# An antibody against a Pseudomonas cobalamin synthesis protein

Let's begin with a tryptophan. It sat in a loop of our target, a Pseudomonas cobalamin synthesis protein/P47K protein (possibly just one domain of it), with a tyrosine and two helix leucines for company. Facing it was an antibody Fv.

The target: MGWRWHPSQQFDLQRVLHWLEGMAWRRAKVVIHSEGGWYSGNVLEGAPLAWQISEWRQDSRLELIFSAPHDVDTLQAQMAGCLA

The starting antibody: VH: EVQLVQSGAEVKKPGASVKVSCKASGYTSPYAFYHWVRQAPGQGLEWMGRIRRDPSNTNYAQKFQGRVTMTRDTSISTAYMELSRLRSDDTAVYYCARYDLFYWGQGTLVTVSS VL: QSVLTQPPSVSEAPRQRVTISCSGSSSFDSGTLIHWYQQLPGKAPKLLIYYNSIRPAGVSDRFSGSKSGTSASLAISGLQSEDEADYYCAAVDTKLNSWVFGGGTKLTVL

Computed backbone of the complex, before any changes:
């Protein structure tokens, strides 16, 4: 599953981090524009996200892979709830 | 908010084991990691390892590999850290933490003395 | 093993500004994210700054963080006696998949 957000939209990074930590994803690939800047995270097999400063500027993006089906509209609404 | 309440202080003899508990409440998920960090008297912070359930992922700091076991009981929102073959330099305050160390328990003093 | 190096102590007068440095060993780079914790006497650590410069909710804007290359700084402005504490920087060593703390800095407000 994947989503993209216009680069002018800023996220509350703490909300995003806590939202992502609280989910049972198997793989996550993320780029987030926040008040503090741009950050990327990539992880496989349920290890913790390895976050770093990102040079990406095109959009915020999220790609999640789960072991079981998830409701796309619910996940999009939850991520939108993390906007600053 | 996330609250982490740990079990009480313990006194152990060298060679024994100790098992510290950490109960989570508030905005908490069964999928989020528990971390364990210790601090010897007058010393700095030392990360010991972490555990999550789904997907299962446990990682121990190399120094503690073979002596530490981290487990959890999801039905009571509780994690455990067990340290075996205790020695006097294991005397420390043991903290649990969650959400990349955003939230911390109050600490549990473990004293190892002959 | 990766190392974060901090001065063992710093001091400054009330209402002034102090900085605490954190220097990483060669395994840390410009993309590494540094976090800062305050530990009041007898208390658990409290997160002040995460990801080099971001304050979590409820942390005073008197605390600020910055990073240049492998060197990070915590700045505290308008120093108050309640700021006397130990301060730790921290990062994730991605090779060992482990958290690493600096040795800590004791702040005295004279």
């Amino acid at each position: 599953m994947g989503w993209r957000w216009h680069p002018s939209q800023q996220f509350d990074l703490q909300r995003v981090l806590h939202w992502l930590e609280g989910m049972a994803w198997r793989r996550a690939k993320v780029v987030i524009h926040s008040e503090g800047g741009w950050y990327s995270g990539n992880v496989l097999e349920g290890a913790p996200l390895a976050w770093q400063i990102s040079e990406w500027r095109q959009d915020s993006r999220l790609e999640l892979i789960f072991s079981a089906p998830h409701d796309v509209d619910t996940l999009q609404a939850q991520m939108a709830g993390c906007l600053a | 908010e996330v609250q982490l309440v740990q079990s009480g202080a313990e006194v152990k003899k060298p060679g024994a084991s100790v098992k510290v508990s950490c109960k989570a409440s508030g905005y908490t998920s069964p999928y989020a990691f528990y971390h364990w960090v210790r601090q010897a008297p007058g010393q700095g912070l030392e990360w010991m390892g972490r555990i999550r359930r789904d997907p299962s992922n446990t990682n121990y700091a190399q120094k503690f590999q073979g002596r530490v076991t981290m487990t959890r009981d999801t039905s009571i929102s509780t994690a455990y850290m067990e340290l075996s073959r205790l020695r006097s330099d294991d005397t420390a305050v043991y903290y649990c933490a969650r959400y990349d160390l955003f939230y911390w328990g109050q600490g549990t003093l473990v004293t190892v003395s002959s | 093993q990766s190392v974060l190096t901090q001065p063992p102590s710093v001091s400054e007068a009330p209402r002034q500004r102090v900085t605490i440095s954190c220097s990483g060993s060669s395994s840390f780079d410009s993309g590494t994210l540094i976090h800062w914790y305050q530990q009041l006497p007898g208390k658990a650590p409290k997160l002040l700054i995460y990801y080099n410069s971001i304050r979590p909710a409820g942390v005073s804007d008197r605390f600020s963080g910055s990073k240049s290359g492998t060197s990070a700084s915590l700045a505290i402005s308008g120093l108050q006696s309640e700021d006397e504490a130990d301060y730790y920087c921290a990062a994730v060593d991605t090779k060992l998949n482990s958290w690493v703390f600096g040795g800590g800095t004791k702040l005295t407000v004279l």

Nothing here was measured in a lab: the structures and the verdict on each change came from computer prediction. Numbering runs sequentially along each chain. Residues marked heavy or light are the antibody's, and the rest are the target's.

## 1. Light position 31

The first step was light G31→K, in CDR-L1, where glycine only grazed target Q52 and I53. Under this mutation, the interface was predicted to become stronger, and it was carried forward. Lysine rested against Q52, and its backbone hydrogen-bonded to that of I53. The longer side chain probably added useful packing.

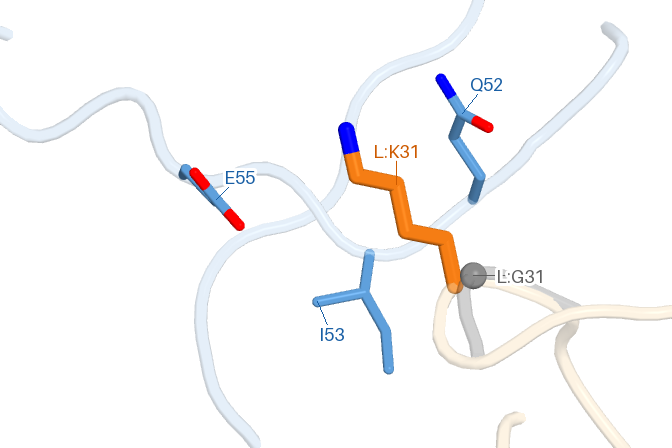
Light G31→K near Q52, I53 and E55, with the old side chain gray, the new one orange and target residues blue. In every panel, a dashed line is a polar contact in that particular model; a bond that most other predictions lack is treated as absent in the text.

## 2. Heavy 33 and 52, light 33 and 57

Next came heavy F33→H and R52→M, with light L33→Y and A57→Q. Heavy F33 had lain against A47 and P48, its backbone bonded to E21, while heavy R52 hydrogen-bonded to the M23 and G46 backbones. Light L33 touched Y39, W51, Q52 and I53, and light A57's backbone bonded to Q14.

With these mutations, the modelled complex seemed far more loosely bound. No reliable arrangement emerged. Methionine cannot reproduce arginine's hydrogen bonds, but any of the four changes could have contributed.

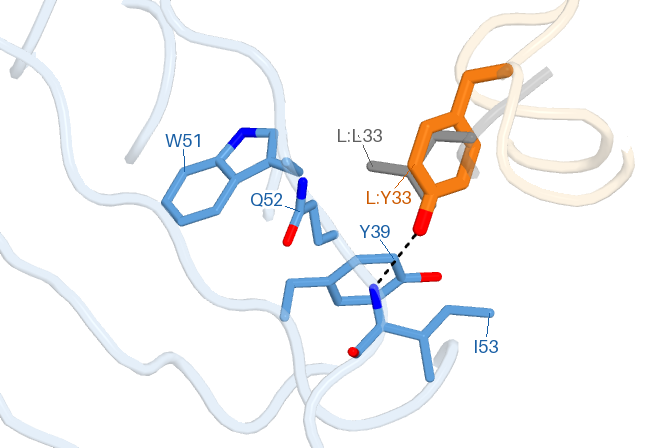
Light L33→Y with target Y39, W51, Q52 and I53.

## 3. Heavy 33 and 55, light 50 and 94

This step combined heavy F33→L and P55→N with light Y50→L and T94→A. Heavy F33 met E21, A47 and P48, and heavy P55 met A24, R26 and G46. Light Y50, a framework residue, covered L13, Q14 and L17 and bonded to Q14's backbone; light T94 brushed A50.

Relative to the running best, the set greatly weakened the predicted association. The antibody's placement became uncertain, perhaps because leucines replaced the broad faces of two aromatic rings.

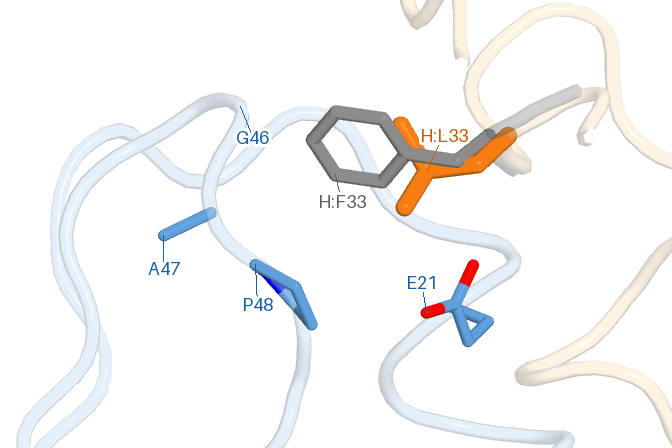
Heavy F33→L with target E21, G46, A47 and P48.

## 4. Heavy 33, 52 and 102, light 31

Here we had heavy F33→A, R52→G and F102→H, plus light K31→N. The heavy residues had touched, respectively, E21, A47 and P48; the M23 and G46 backbones; and Q14 and H18. Light K31 met Q52 and I53.

According to the prediction, the antibody became much worse at holding the target, with no dependable binding geometry. Losing so much side-chain bulk plausibly left gaps.

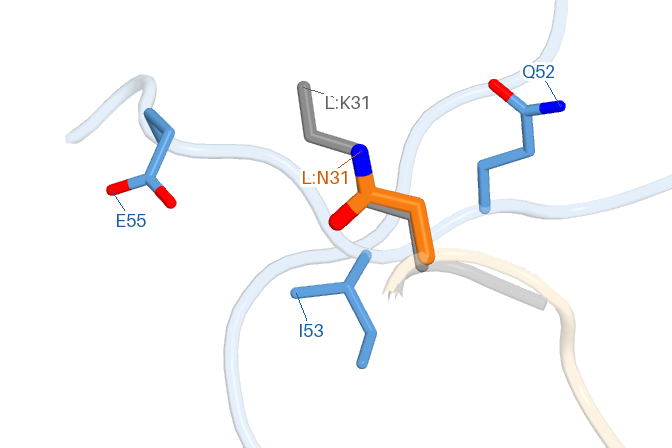
Light K31→N with target Q52, I53 and E55.

## 5. Light position 51

Light Y51→N changed a CDR-L2 tyrosine nestled among L13, L17, Y39 and that tryptophan, W51. The predicted effect was that binding got weaker. Asparagine kept L13 and Y39 but lost L17 and W51. Heavy F102 picked up L17, while heavy Y103 lost its hydrogen bond to H18. A small polar side chain apparently could not fill this hydrophobic patch.

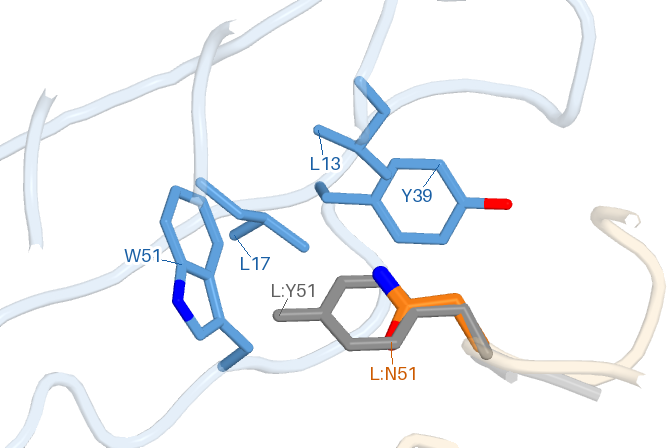
Light Y51→N with target L13, L17, Y39 and W51.

## 6. Heavy 50, light 30, 51 and 57

Then came heavy R50→K with light S30→I, Y51→S and A57→F. Heavy R50 had leaned on P48, light S30 skimmed I53, light Y51 filled the patch beside W51, and light A57 bonded to Q14.

Under these mutations, the computed interface became far weaker, and no trustworthy pose remained. Serine probably underfilled the patch as asparagine had, though its effect was not isolated.

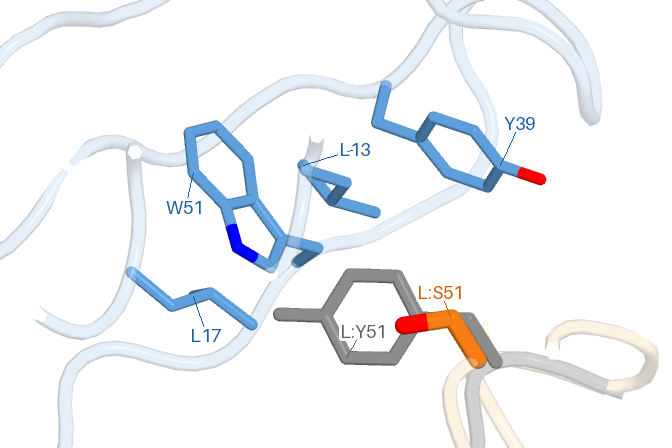
Light Y51→S with target L13, L17, Y39 and W51.

## 7. Light 29 and 54

This step paired light D29→S with light I54→H. The aspartate had no lasting target contact; the isoleucine, in CDR-L2, lay against L13, G36 and Y39.

With the pair, the modelled complex seemed more tightly bound, and this became the running best. Serine also stayed off the target. Histidine kept L13 and G36 and hydrogen-bonded to Y39, although heavy P55 lost G46. A ring that both packs and bonds may suit this edge of the patch, but neither mutation was tested alone.

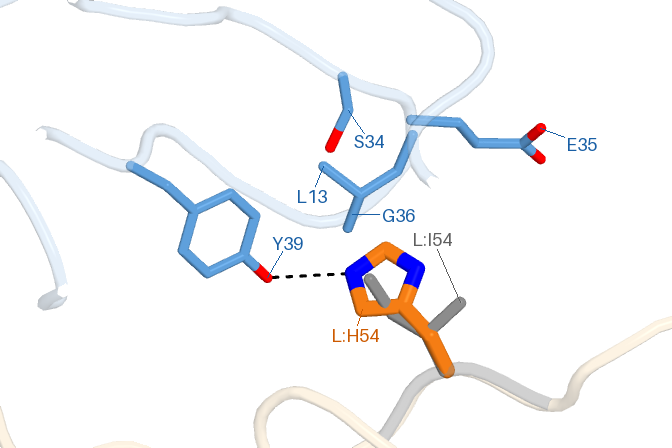
Light I54→H with target L13, S34, G36 and Y39.

## 8. Heavy position 103

Heavy Y103→T replaced a CDR-H3 tyrosine that both packed against H18 and hydrogen-bonded to it. Relative to the running best, it weakened the predicted association. Threonine made no stable contact, and heavy P55 slipped from R26. Despite its hydroxyl, threonine was presumably too short to reach the helix.

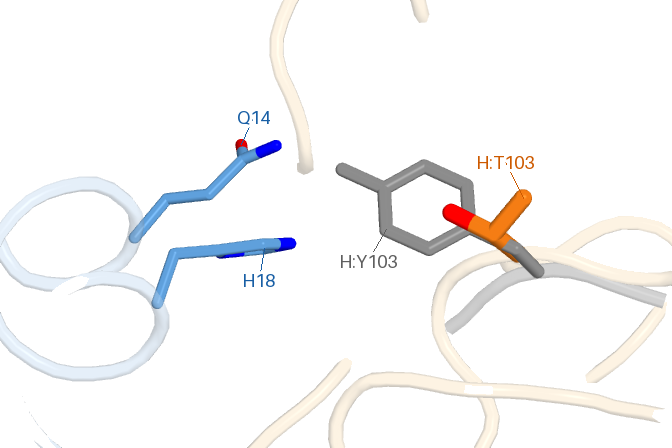
Heavy Y103→T with target Q14 and H18.

## 9. Heavy 54, 99 and 103, light 33

Now take heavy D54→E, Y99→N and Y103→W, with light L33→Y. Heavy D54 had hardly touched A24, heavy Y99 covered H18 and E21, and heavy Y103 held H18. Light L33 sat against Y39 and W51 through I53.

According to the prediction, these made the antibody far worse at holding the target. It had no convincing placement. Both tyrosines at H18 were gone, and the bulkier light 33 may have crowded its neighbors.

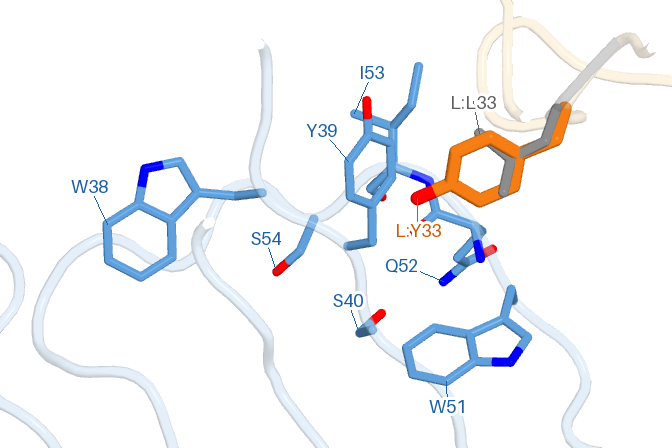
Light L33→Y, laid onto the earlier pose, with target Y39, W51, Q52 and I53.

## 10. Heavy 33 and 102

Heavy F33→A and F102→H returned as a pair. The first phenylalanine had touched E21, A47 and P48, the second Q14 and H18. The expected effect was that binding got much weaker, with the pose again unresolved. These two from step 4 therefore sufficed, suggesting that at least one phenylalanine supplied important nonpolar packing.

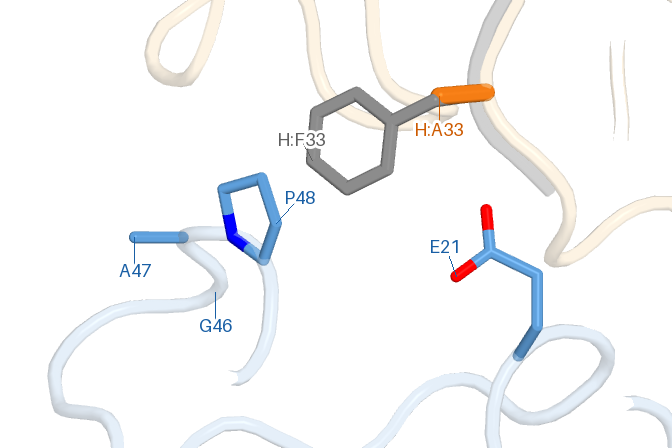
Heavy F33→A, laid onto the earlier pose, with target E21, G46, A47 and P48.

## 11. Heavy 52 and 100, light 31 and 97

This step made heavy R52→Q and D100→S, with light K31→G and N97→Q. Heavy R52 had bonded to the M23 and G46 backbones, and heavy D100 sat near the like-charged E21. Light K31 met Q52, I53 and E55, while light N97 grazed A47 and P48.

Under this combination, the interface was predicted to become far weaker. Heavy Q52 only brushed E45 and G46, heavy S100 touched L17, and light Q97 stayed marginal. Light G31 kept just the backbone bond to I53. Heavy F33 and Y103 lost their bonds to E21 and H18. Giving up the arginine and lysine contacts may have outweighed any relief from charge repulsion.

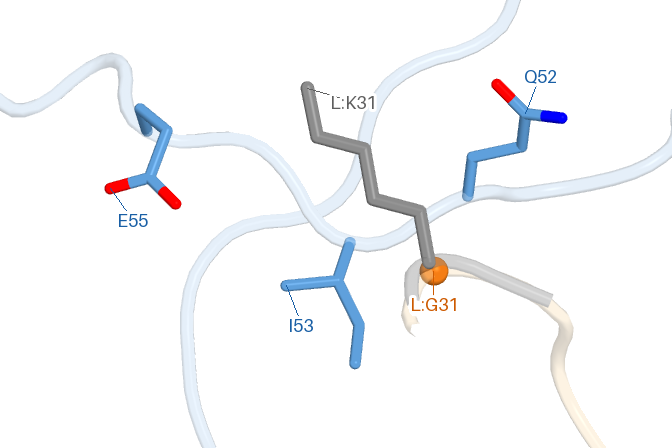
Light K31→G with target Q52, I53 and E55.

## 12. Heavy 99 and light 31

Heavy Y99→K came with light K31→R. The tyrosine had covered H18 and E21, and the lysine had met Q52, I53 and E55. With both mutations, the modelled complex seemed far more loosely bound.

Light R31 added a bond to I53's backbone but lost E55. Heavy K99 kept H18 yet lost E21, despite its opposite charge. Heavy Y27 reached H18, but heavy F102 lost its packing there and heavy Y103 its bond. The tyrosine may have organized this aromatic cluster, though arginine could share the blame.

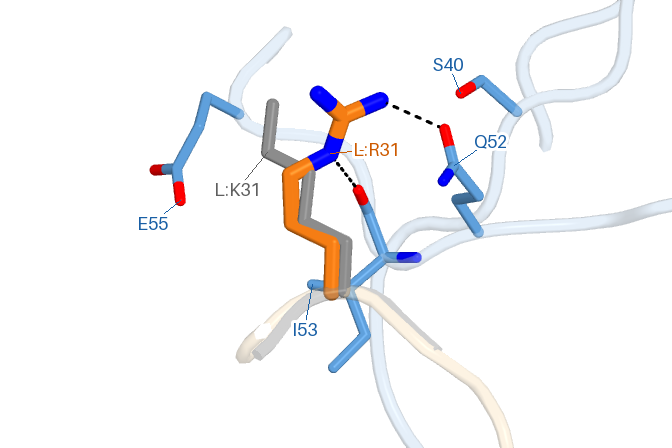
Light K31→R with target Q52, I53 and E55.

## 13. Light position 30

Light S30→F enlarged a CDR-L1 residue that had scarcely reached I53. Relative to the running best, it left the predicted association essentially unchanged, and it was not kept. Phenylalanine lay against E55, and light K31 formed a salt bridge with that glutamate. Such peripheral contacts may be too exposed to water to add much.

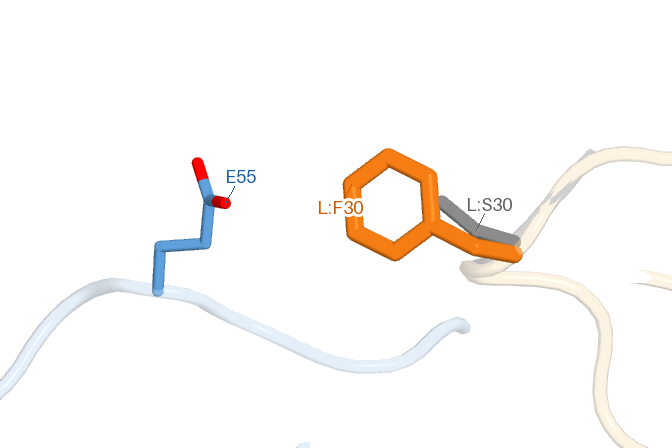
Light S30→F with target E55.

## 14. Heavy position 50

Heavy R50→I altered the CDR-H2 arginine resting on P48. According to the prediction, it made the antibody worse at holding the target. Isoleucine still touched P48, but heavy F33 lost A47 and P48, and heavy R52 traded its M23 bond for the L44 and A47 backbones. The arginine may have helped position its neighbors.

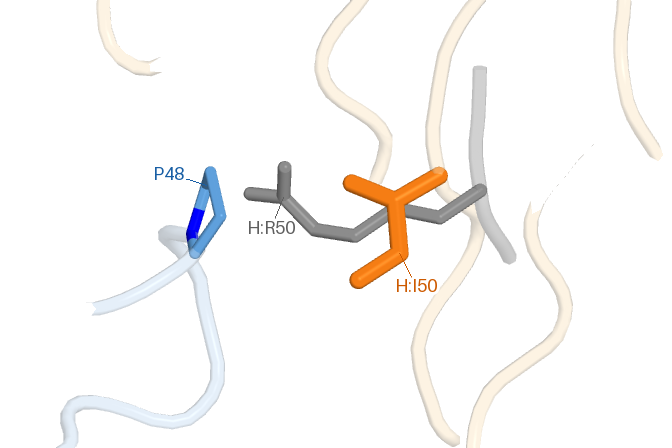
Heavy R50→I with target P48.

## 15. Heavy 57 and 100, light 33 and 97

Next were heavy N57→L and D100→S, with light L33→P and N97→Q. Heavy N57 had touched G46 and A47, and heavy D100 faced E21's negative charge. Light L33 met Y39 and W51 through I53; light N97 skimmed A47 and P48.

The predicted effect was that binding got stronger, and all four were carried forward. Heavy S100 hydrogen-bonded to E21, and heavy L57 lay against E45 and G46. Light P33 kept Y39, W51 and Q52, while light Q97 settled onto A47 and P48. Heavy R52 gained bonds to the E21 and E45 backbones, though some packing elsewhere was lost.

Replacing repulsion with hydrogen bonding is an attractive explanation. But the same serine and glutamine appeared in step 11, so the surrounding residues evidently mattered.

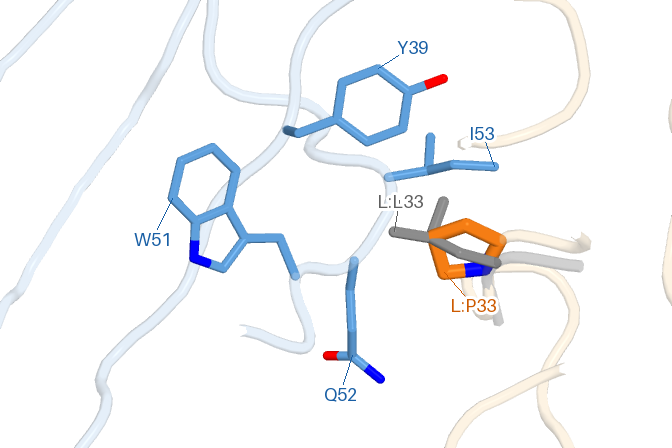
Light L33→P with target Y39, W51, Q52 and I53.

## 16. Heavy 99 and light 51

Heavy Y99→G was paired with light Y51→R. The heavy tyrosine had covered H18 and E21. The light one packed among L13, L17, Y39 and W51, hydrogen-bonding to Y39 and the L49 and W51 backbones.

Under the pair, the computed interface became far weaker, with no credible pose. Glycine probably left a hole, and arginine would have brought charge into a hydrophobic patch.

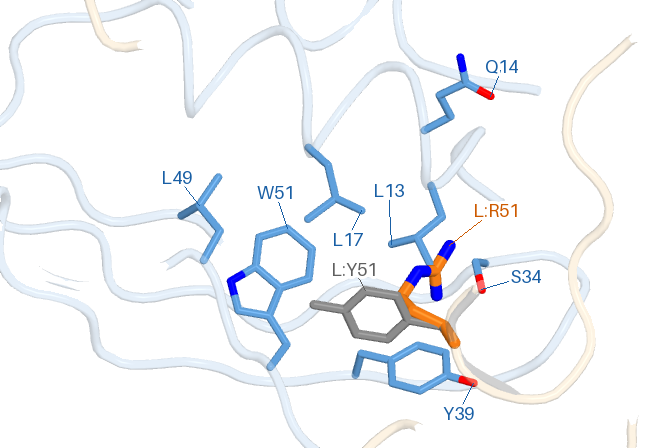
Light Y51→R, laid onto the earlier pose, with target L13, L17, Y39 and W51.

## What this target wants

The best design came from step 15, with a confidently modelled interface and far better predicted binding than the start. It carried heavy N57→L and D100→S, and light D29→S, G31→K, L33→P, I54→H and N97→Q.

Its sequence: VH: EVQLVQSGAEVKKPGASVKVSCKASGYTSPYAFYHWVRQAPGQGLEWMGRIRRDPSLTNYAQKFQGRVTMTRDTSISTAYMELSRLRSDDTAVYYCARYSLFYWGQGTLVTVSS VL: QSVLTQPPSVSEAPRQRVTISCSGSSSFSSKTPIHWYQQLPGKAPKLLIYYNSHRPAGVSDRFSGSKSGTSASLAISGLQSEDEADYYCAAVDTKLQSWVFGGGTKLTVL

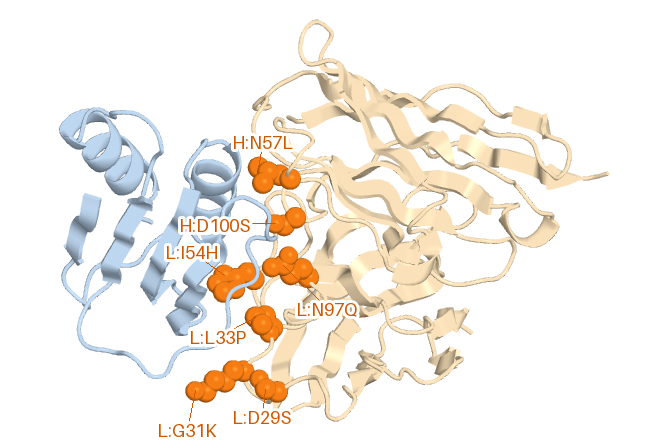
The final complex, with the target pale blue, the antibody pale orange and side chains that differ from the start as orange spheres.

The predictions favored aromatic rings at the core: light Y51 among L13, L17, Y39 and W51, and heavy Y103 at H18. Light Y50 and heavy F33, Y99 and F102 also seemed worth keeping, though they were only changed alongside other residues.

Around that core, they favored lysine over glycine at light 31 and arginine over isoleucine at heavy 50. The best combination kept heavy R52 bonding to the target's backbone and placed a small, neutral hydrogen-bonding residue at heavy 100 beside E21. It also had histidine at light 54, a compact nonpolar residue at light 33, and heavy L57 and light Q97 along the E45–P48 loop.

The predictions argued against shrinking the core aromatics or swapping them for charged residues, and against assuming that extra contacts at the rim would tighten binding.